# Fitting an antibody to a DUF6086 family protein

The surface this antibody covers mixes strands and loops, with acidic side chains, a couple of arginines and some hydrophobic residues. It belongs to our target, a DUF6086 family protein from Actinoplanes, possibly just one domain of it. Every structure and every change in binding here is predicted, not measured.

Target: MTYVFFVDDAEGRTVWSPVSTAGALFTGMVKVVADVDDVPTGLTARADDLHAIDPERFEAFVRRGLSAYASTNHGKIRLALEGVLPTATVLLERCGRPLSPQHDEERTIMQRGQTLGMVW

Starting Fv: VH: EVQLVQSGAEVKKPGESLNISCKASGYTFTDHYIAWVRQLPGKGLEWMGIINPRYSVTRYSPSFQGQVTISADKSISTAYLQWRSLKASDSAVYYCAREGNDENHDILWGRGTLVTVSS VL: QSVLTQPPSVSGAPGQRVTISCAGSSSNIGFHRSVYWYQQLPGTAPKLLIYGNNKRPSGVPDRFSGSKSGTSASLAITGLQAEDEADYYCQSWDISLGPVYVFGTGTKVTVL

Backbone model:
């Protein structure tokens, strides 16, 4: 069983088609991170395995996450963000919104995303 | 109770405009996509398009692109289907349907709006 | 617009089993896309019978069952009853150009 993540626009281009466990872990971790800060994710589920990405709001979510990662001393927050940000930055780039890292911490976690081999 | 209430039946002439509505109640309107589906007399179901009411993003079936406009007003939990200029071939029943999502898999259909276009 | 192919009609006597096929392609059912089934009684709106290939929402009797294999899906109705006389549609998503709806052509079930 495969999850599908696609851009929520008129074209609906698919950007990630992971196995179900990887997709479920990502969506679950994004929800947990978003709930802590009461922020929108830019993700909308149409089914368990079909998820739309609003690029503008997803960019805001990812930028906020990167900034928090670079500035937090709290170990639990850093671990949670390390479970989300590598994948999220790749997805945002595939949505046509690549980011430039503002800090070395951001560069490292974004580079980690590039090594994941995420299936289109 | 969770429901979709569609506007009433319409009798129109070719060339007239039309806006039909689909009012949702009993759930969080922005958590679910709304789809519009046409059923021509004696025919099957045809997907026309969808809207994500949270972000106001629409997507149309190629057969309906440019033929209709789908919109939503989240302040009153209502989705719309609009024609600028009706044709006799638009005579059909039009359904709105609330999609499921990852937390609520139920798919709810409105009872349909009969549109009759005759010269 | 892509379609899922269903037989135009099937029939059975009360108490019997009927099946409805739903033939898709590698870009919809064959790409692990979930299959939904709807029942449309005469003069009424469609009603969800099956979601997620084989799951029943609350209130749908267990004599309705769905399955999926390869690029195709199937709905089975056991213990056929007079009220099962209706049109039945499968539905999935086709992802060849991004996720778009694809409906089955529809099957009329007749109870003899």
């Amino acid at each position: 069983m495969t999850y599908v993540f696609f851009v929520d626009d008129a074209e609906g281009r698919t950007v990630w088609s992971p196995v179900s466990t990887a997709g479920a872990l990502f969506t679950g971790m994004v929800k947990v991170v978003a709930d802590v800060d009461d922020v929108p994710t830019g993700l909308t589920a149409r089914a368990d395995d079909l998820h739309a990405i609003d690029p503008e709001r997803f960019e805001a979510f990812v930028r906020r996450g990167l900034s928090a990662y670079a500035s937090t001393n709290h170990g639990k927050i850093r671990l949670a963000l390390e479970g989300v940000l590598p994948t999220a930055t790749v997805l945002l780039e595939r949505c046509g919104r690549p980011l430039s890292p503002q800090h070395d911490e951001e560069r490292t976690i974004m580079q980690r995303g590039q090594t994941l081999g995420m299936v289109w | 109770e969770v429901q979709l209430v569609q506007s009433g039946a319409e009798v129109k002439k070719p060339g007239e405009s039309l806006n039909i509505s689909c009012k949702a109640s009993g759930y969080t309107f922005t958590d679910h996509y709304i789809a519009w589906v046409r059923q021509l007399p004696g025919k099957g179901l045809e997907w026309m398009g969808i809207i994500n009411p949270r972000y106001s993003v629409t997507r149309y079936s190629p057969s309906f692109q440019g033929q209709v406009t789908i919109s939503a007003d989240k302040s009153i939990s209502t989705a719309y289907l609009q024609w600028r200029s009706l044709k006799a071939s638009d005579s059909a029943v039009y359904y709105c349907a609330r999609e499921g999502n990852d937390e609520n898999h139920d798919i709810l259909w409105g009872r349909g709006t009969l549109v009759t276009v005759s010269s | 617009q892509s379609v899922l192919t269903q037989p135009p009609s099937v029939s059975g006597a009360p108490g019997q089993r009927v099946t409805i096929s739903c033939a898709g392609s590698s870009s919809n059912i064959g790409f692990h896309r979930s299959v939904y089934w709807y029942q449309q009684l005469p003069g009424t709106a469609p009603k969800l019978l099956i979601y997620g290939n084989n799951k029943r929402p609350s209130g749908v009797p267990d004599r309705f069952s769905g399955s999926k294999s390869g690029t195709s899906a199937s709905l089975a109705i056991t213990g056929l009853q007079a009220e099962d006389e209706a049109d039945y549609y499968c539905q999935s998503w086709d992802i060849s150009l991004g996720p778009v709806y694809v409906f089955g052509t529809g099957t009329k079930v007749t109870v003899l």

Binder residues carry VH or VL, and unprefixed residues are the target's. Numbering is sequential along each chain.

At the start, VH Y33 and VH N52 hydrogen-bond to D8, VH E99 forms a salt bridge with R46, and VH H105 hydrogen-bonds to D48. The light chain covers T2, V4, F6 and L50. Each trial modifies the running best and is judged against it.

## Trial 1: VH I50->E + VH N101->Q + VL P99->M

Problem: What do these swaps do to the binder's affinity for the target?

Solution: They lower the predicted affinity. VH I50 only grazes R46, whereas glutamate forms a salt bridge with it. VH Q101, in CDR-H3, trades faint contacts for packing on T44, and VL M99 adds V4 to proline's contacts with F6 and L50. VL R33 loses its hydrogen bond to the D49 backbone, but on balance the contacts do not explain the decline. We keep the starting design.

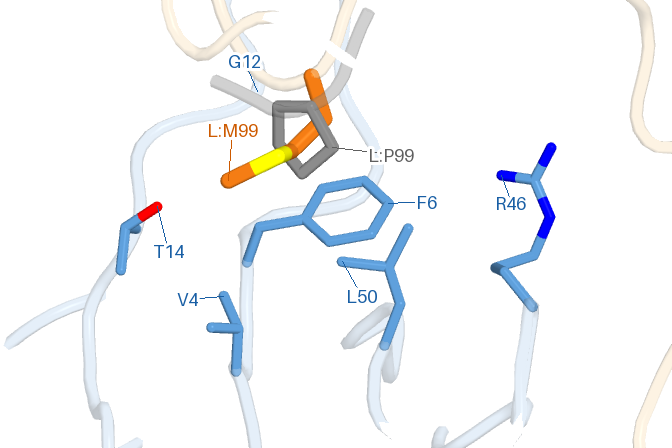
VL P99->M near V4, F6 and L50, with the old side chain gray, the new one orange and target residues blue. Dashes in these pictures mark polar contacts in a single prediction; the text follows the consensus of the predictions, so the two can differ.

## Trial 2: VH Y33->D + VH Y55->L

Problem: So if I introduce this pair, does binding go down?

Solution: Yes, predicted binding drops sharply, and the complex cannot be placed reliably. VH Y33, in CDR-H1, normally bonds to D8 and rests against T44 and R46, while VH Y55, in CDR-H2, lies against D54 and R57. Removing both rings and putting an acid near D8 could plausibly undo the fit. Neither swap is kept.

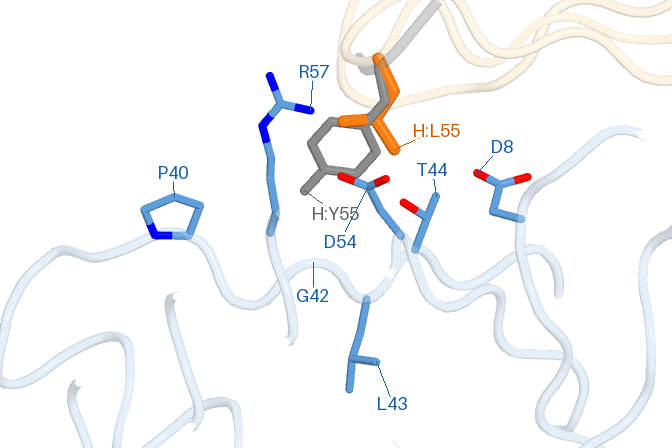
VH Y55->L, overlaid on the earlier design's pose, near D54 and R57.

## Trial 3: VH Y33->G + VH E103->K

Problem: Is this combination harmful or helpful?

Solution: Very harmful, the prediction suggests, with no dependable binding arrangement. Glycine has no side chain to replace tyrosine's contacts with D8, T44 and R46. VH E103 merely brushes K31, so the tyrosine is the likelier cause, though the charge reversal may contribute. The starting design stays.

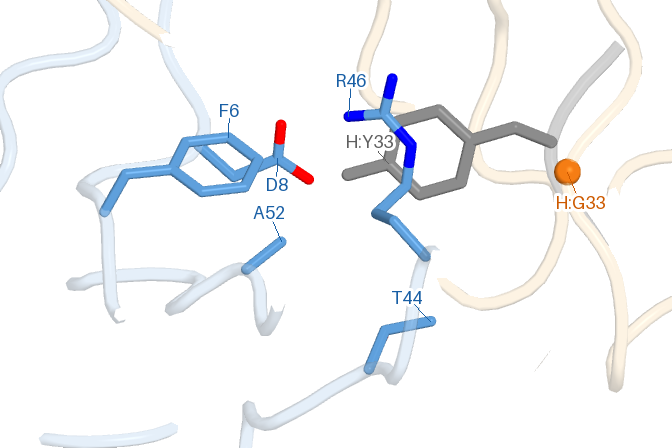
VH Y33->G near D8, T44 and R46.

## Trial 4: VH Y55->K + VH E99->D + VH N101->T

Problem: What does this trio do to affinity?

Solution: It greatly lowers predicted affinity and leaves the pose uncertain. Lysine removes the ring lying against D54 and R57, and aspartate shortens the CDR-H3 acid that reaches R46. VH N101 has little contact to lose. A strained salt bridge is one possibility, but we cannot separate the swaps, and all are discarded.

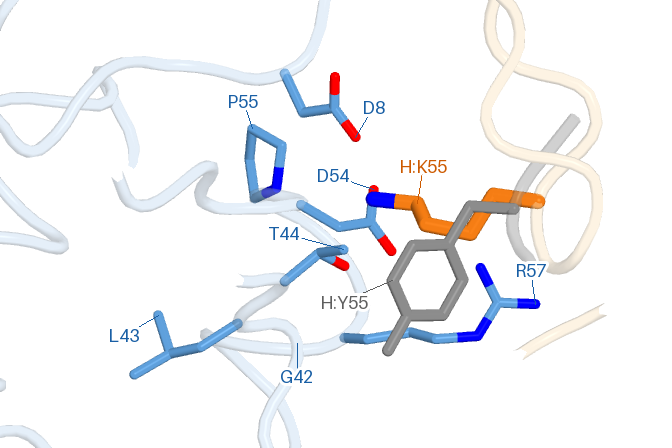
VH Y55->K, overlaid on the earlier design's pose, near D8, D54 and R57.

## Trial 5: VH Y55->R + VL G98->N

Problem: If I make these two swaps, does binding go down?

Solution: No, predicted binding goes up. Where tyrosine packs on D54 and R57, arginine forms salt bridges with D8, D54 and E56 and hydrogen-bonds to the D8 backbone. Its long, positive side chain seems well matched to this acidic cluster. Nearby, VH R54 gains a salt bridge with D54.

In CDR-L3, glycine hardly meets E11 and G12, but asparagine packs on both and bonds to the E11 backbone. Either swap could supply the gain, and both enter the running best.

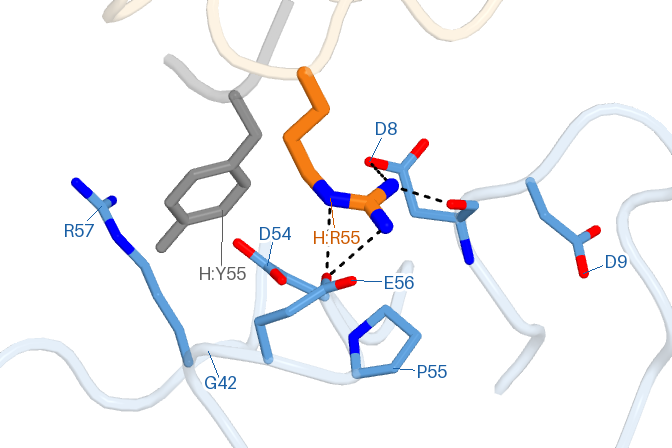
VH Y55->R near D8, D54 and E56.

## Trial 6: VL F31->M

Problem: Is methionine at this CDR-L1 position harmful or helpful?

Solution: Helpful, according to the prediction. In the running best, phenylalanine packs on T2 and V4. Methionine gives up that packing, and its backbone hydrogen-bonds to the backbone of T2. Perhaps the loop settles differently, since such a bond needs no particular side chain. We carry the swap forward.

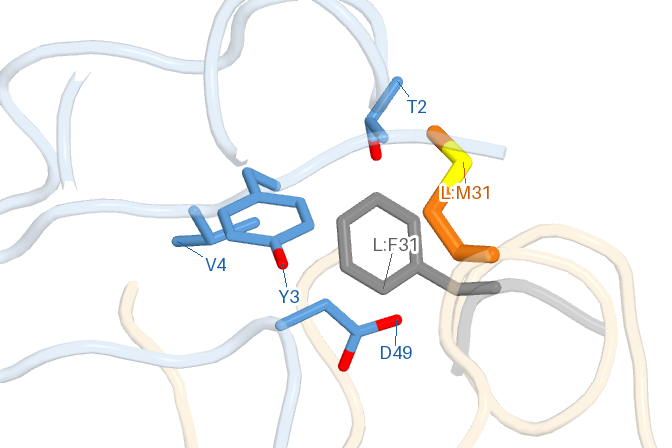
VL F31->M near T2 and V4.

## Trial 7: VH R55->N

Problem: What does this swap do to affinity?

Solution: It lowers predicted affinity greatly. Arginine bridges to D8 and D54 and bonds to the D8 backbone, while the short, neutral asparagine scarcely reaches either residue. This lone swap suggests that arginine's reach and charge matter here. VH R55 stays.

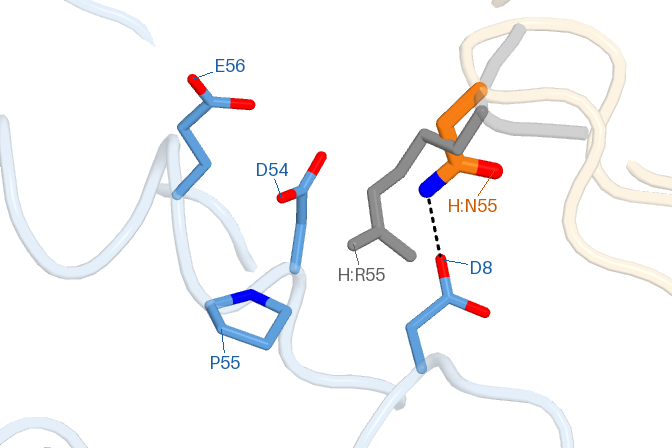
VH R55->N near D8 and D54.

## Trial 8: VH Y33->L

Problem: So if I put leucine here, does binding go down?

Solution: Yes, predicted binding falls steeply, and no trustworthy pose emerges. Tyrosine hydrogen-bonds to D8 and packs on D8 and R46. Leucine has neither its hydroxyl nor its flat ring, so hydrophobic bulk alone appears insufficient. We keep tyrosine.

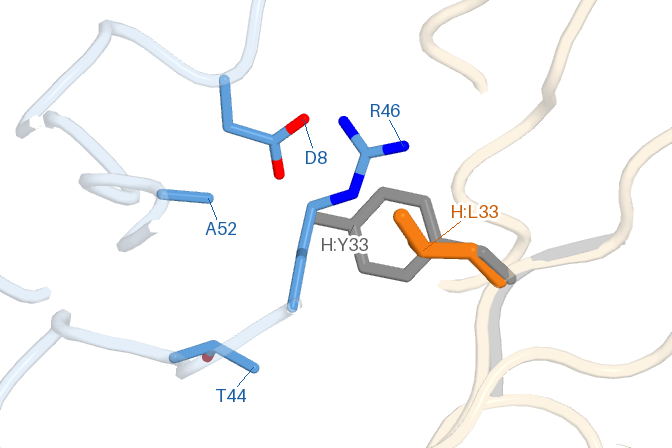
VH Y33->L near D8 and R46.

## Trial 9: VH Y33->D + VH R55->P + VH E99->Y

Problem: Are these swaps harmful or helpful?

Solution: Very harmful in the model, which finds no convincing placement. Together they remove tyrosine's bond to D8, arginine's bridges to D8 and D54, and glutamate's bridge to R46. Proline may also distort CDR-H2. We cannot apportion the loss, and the running best is unchanged.

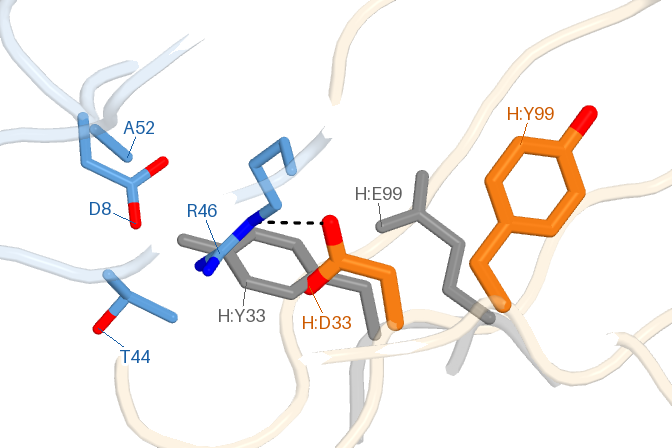
VH Y33->D + VH E99->Y near D8, T44 and R46.

## Trial 10: VH N104->T + VL M31->F + VL R33->D

Problem: What do these three do to affinity?

Solution: They raise the predicted affinity. The returning phenylalanine keeps the backbone bond with T2 and restores packing on T2 and V4, so that bond does not require methionine. VL D33, like the arginine before it, packs on M1 and makes a backbone hydrogen bond to D49. Neither residue at VH 104 touches the target consistently.

The recovered packing may help, but no swap is isolated. All three join the running best.

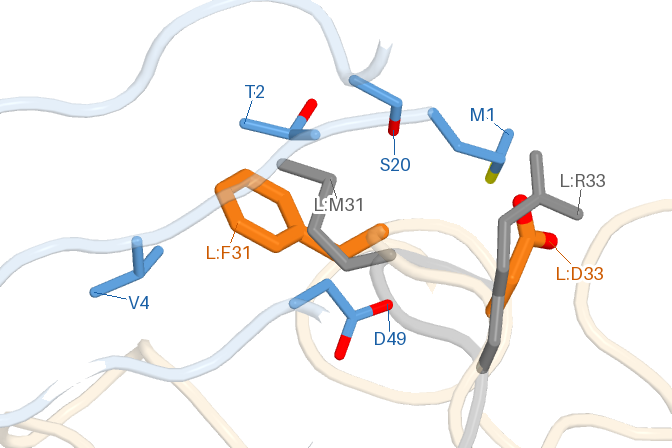
VL R33->D + VL M31->F near M1, T2, V4 and D49.

## Trial 11: VL S34->R

Problem: If I introduce this arginine into CDR-L1, does binding go down?

Solution: Yes, predicted binding drops a long way. Serine hydrogen-bonds to D49, whereas arginine forms a salt bridge with D48 instead. Across the interface, VH Y33 loses packing on T44, and VH I50 and VH E99 lose packing on R46. The larger side chain may shift the whole fit, costing more than the bridge returns. Serine stays.

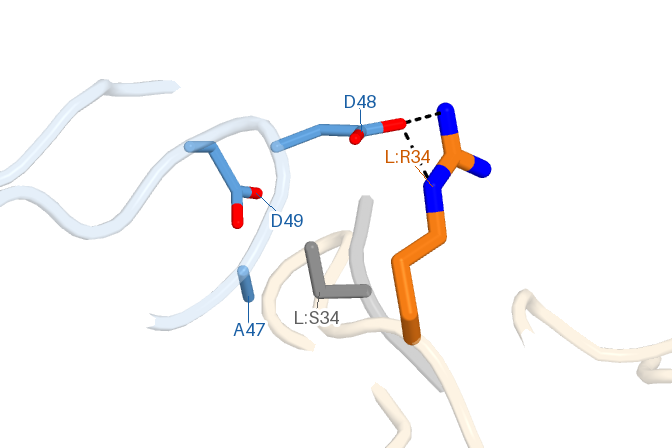
VL S34->R near D48 and D49.

## Trial 12: VH Y33->D + VH R54->E + VL W93->L

Problem: Is this set harmful or helpful?

Solution: Very harmful, by prediction. VH D33 gains a salt bridge with R46 but loses tyrosine's contacts with D8 and T44. VH E54 exchanges a bridge with D54 for one with R57, relieving a like-charge pairing. In CDR-L3, tryptophan covers V4, D49 and L50 and hydrogen-bonds to D49, while leucine retains only L50. Favorable charge pairs seemingly cannot make up for two lost aromatics. We keep none of these swaps.

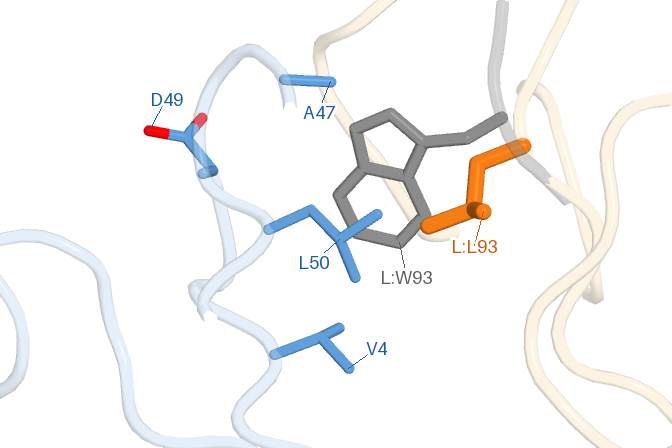
VL W93->L near V4, D49 and L50.

## Trial 13: VH Y33->Q

Problem: What does glutamine here do to affinity?

Solution: It lowers predicted affinity. Glutamine still packs on R46, but loses the bond to D8 and the contact with T44. Taken with leucine, this suggests that the site favors a ring and a well-placed hydroxyl together. Tyrosine remains.

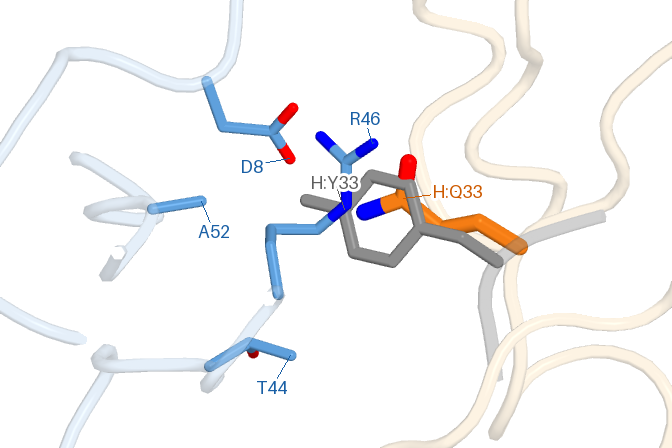
VH Y33->Q near D8, T44 and R46.

## Trial 14: VL Y101->E

Problem: So if I put this acid into CDR-L3, does binding go down?

Solution: No, predicted binding goes up. Tyrosine bonds to the R46 backbone and packs on L50. Glutamate instead forms a salt bridge with R46, joining VH E99, while VL H32 picks up contact with L50. Engaging R46 from both chains plausibly outweighs a new like-charge approach between VL D33 and D49. The swap is kept.

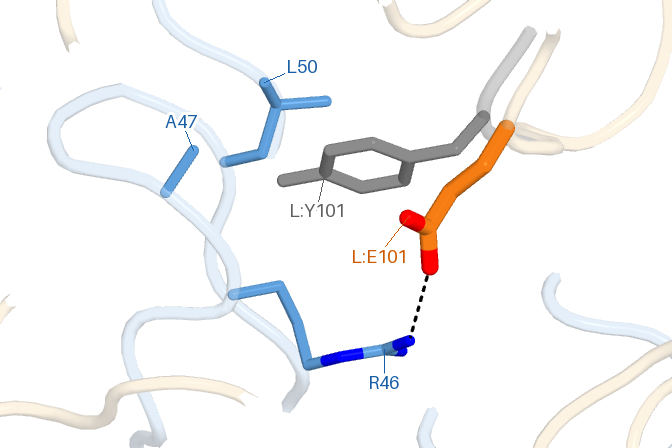
VL Y101->E near R46 and L50.

## What this target wants

The overall best comes from trial 14 and carries VH Y55->R + VH N104->T + VL R33->D + VL G98->N + VL Y101->E. Its interface is modelled confidently, and it is predicted to bind far better than the start.

Final Fv: VH: EVQLVQSGAEVKKPGESLNISCKASGYTFTDHYIAWVRQLPGKGLEWMGIINPRRSVTRYSPSFQGQVTISADKSISTAYLQWRSLKASDSAVYYCAREGNDETHDILWGRGTLVTVSS VL: QSVLTQPPSVSGAPGQRVTISCAGSSSNIGFHDSVYWYQQLPGTAPKLLIYGNNKRPSGVPDRFSGSKSGTSASLAITGLQAEDEADYYCQSWDISLNPVEVFGTGTKVTVL

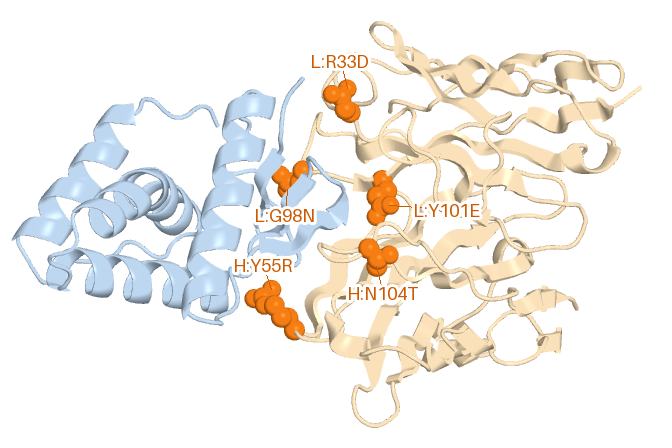
The final complex, with the target pale blue, the binder pale orange and side chains that differ from the start as orange spheres.

The predictions favor tyrosine at VH 33, bonding to D8 and packing on T44 and R46, and arginine at VH 55, spanning D8 and D54. They favor glutamates around R46, at VL 101 and, less directly tested, VH 99. VL 34 appears to need a small polar side chain facing D49.

With less certainty, they support tryptophan at VL 93 over F6 and L50, asparagine at VL 98 against the E11 backbone, and a hydrophobic residue at VL 31 beside T2.

They disfavor replacing VH Y33, putting a short neutral residue at VH 55, and adding bulk at VL 34. A new salt bridge appears worthwhile only when the surrounding fit survives.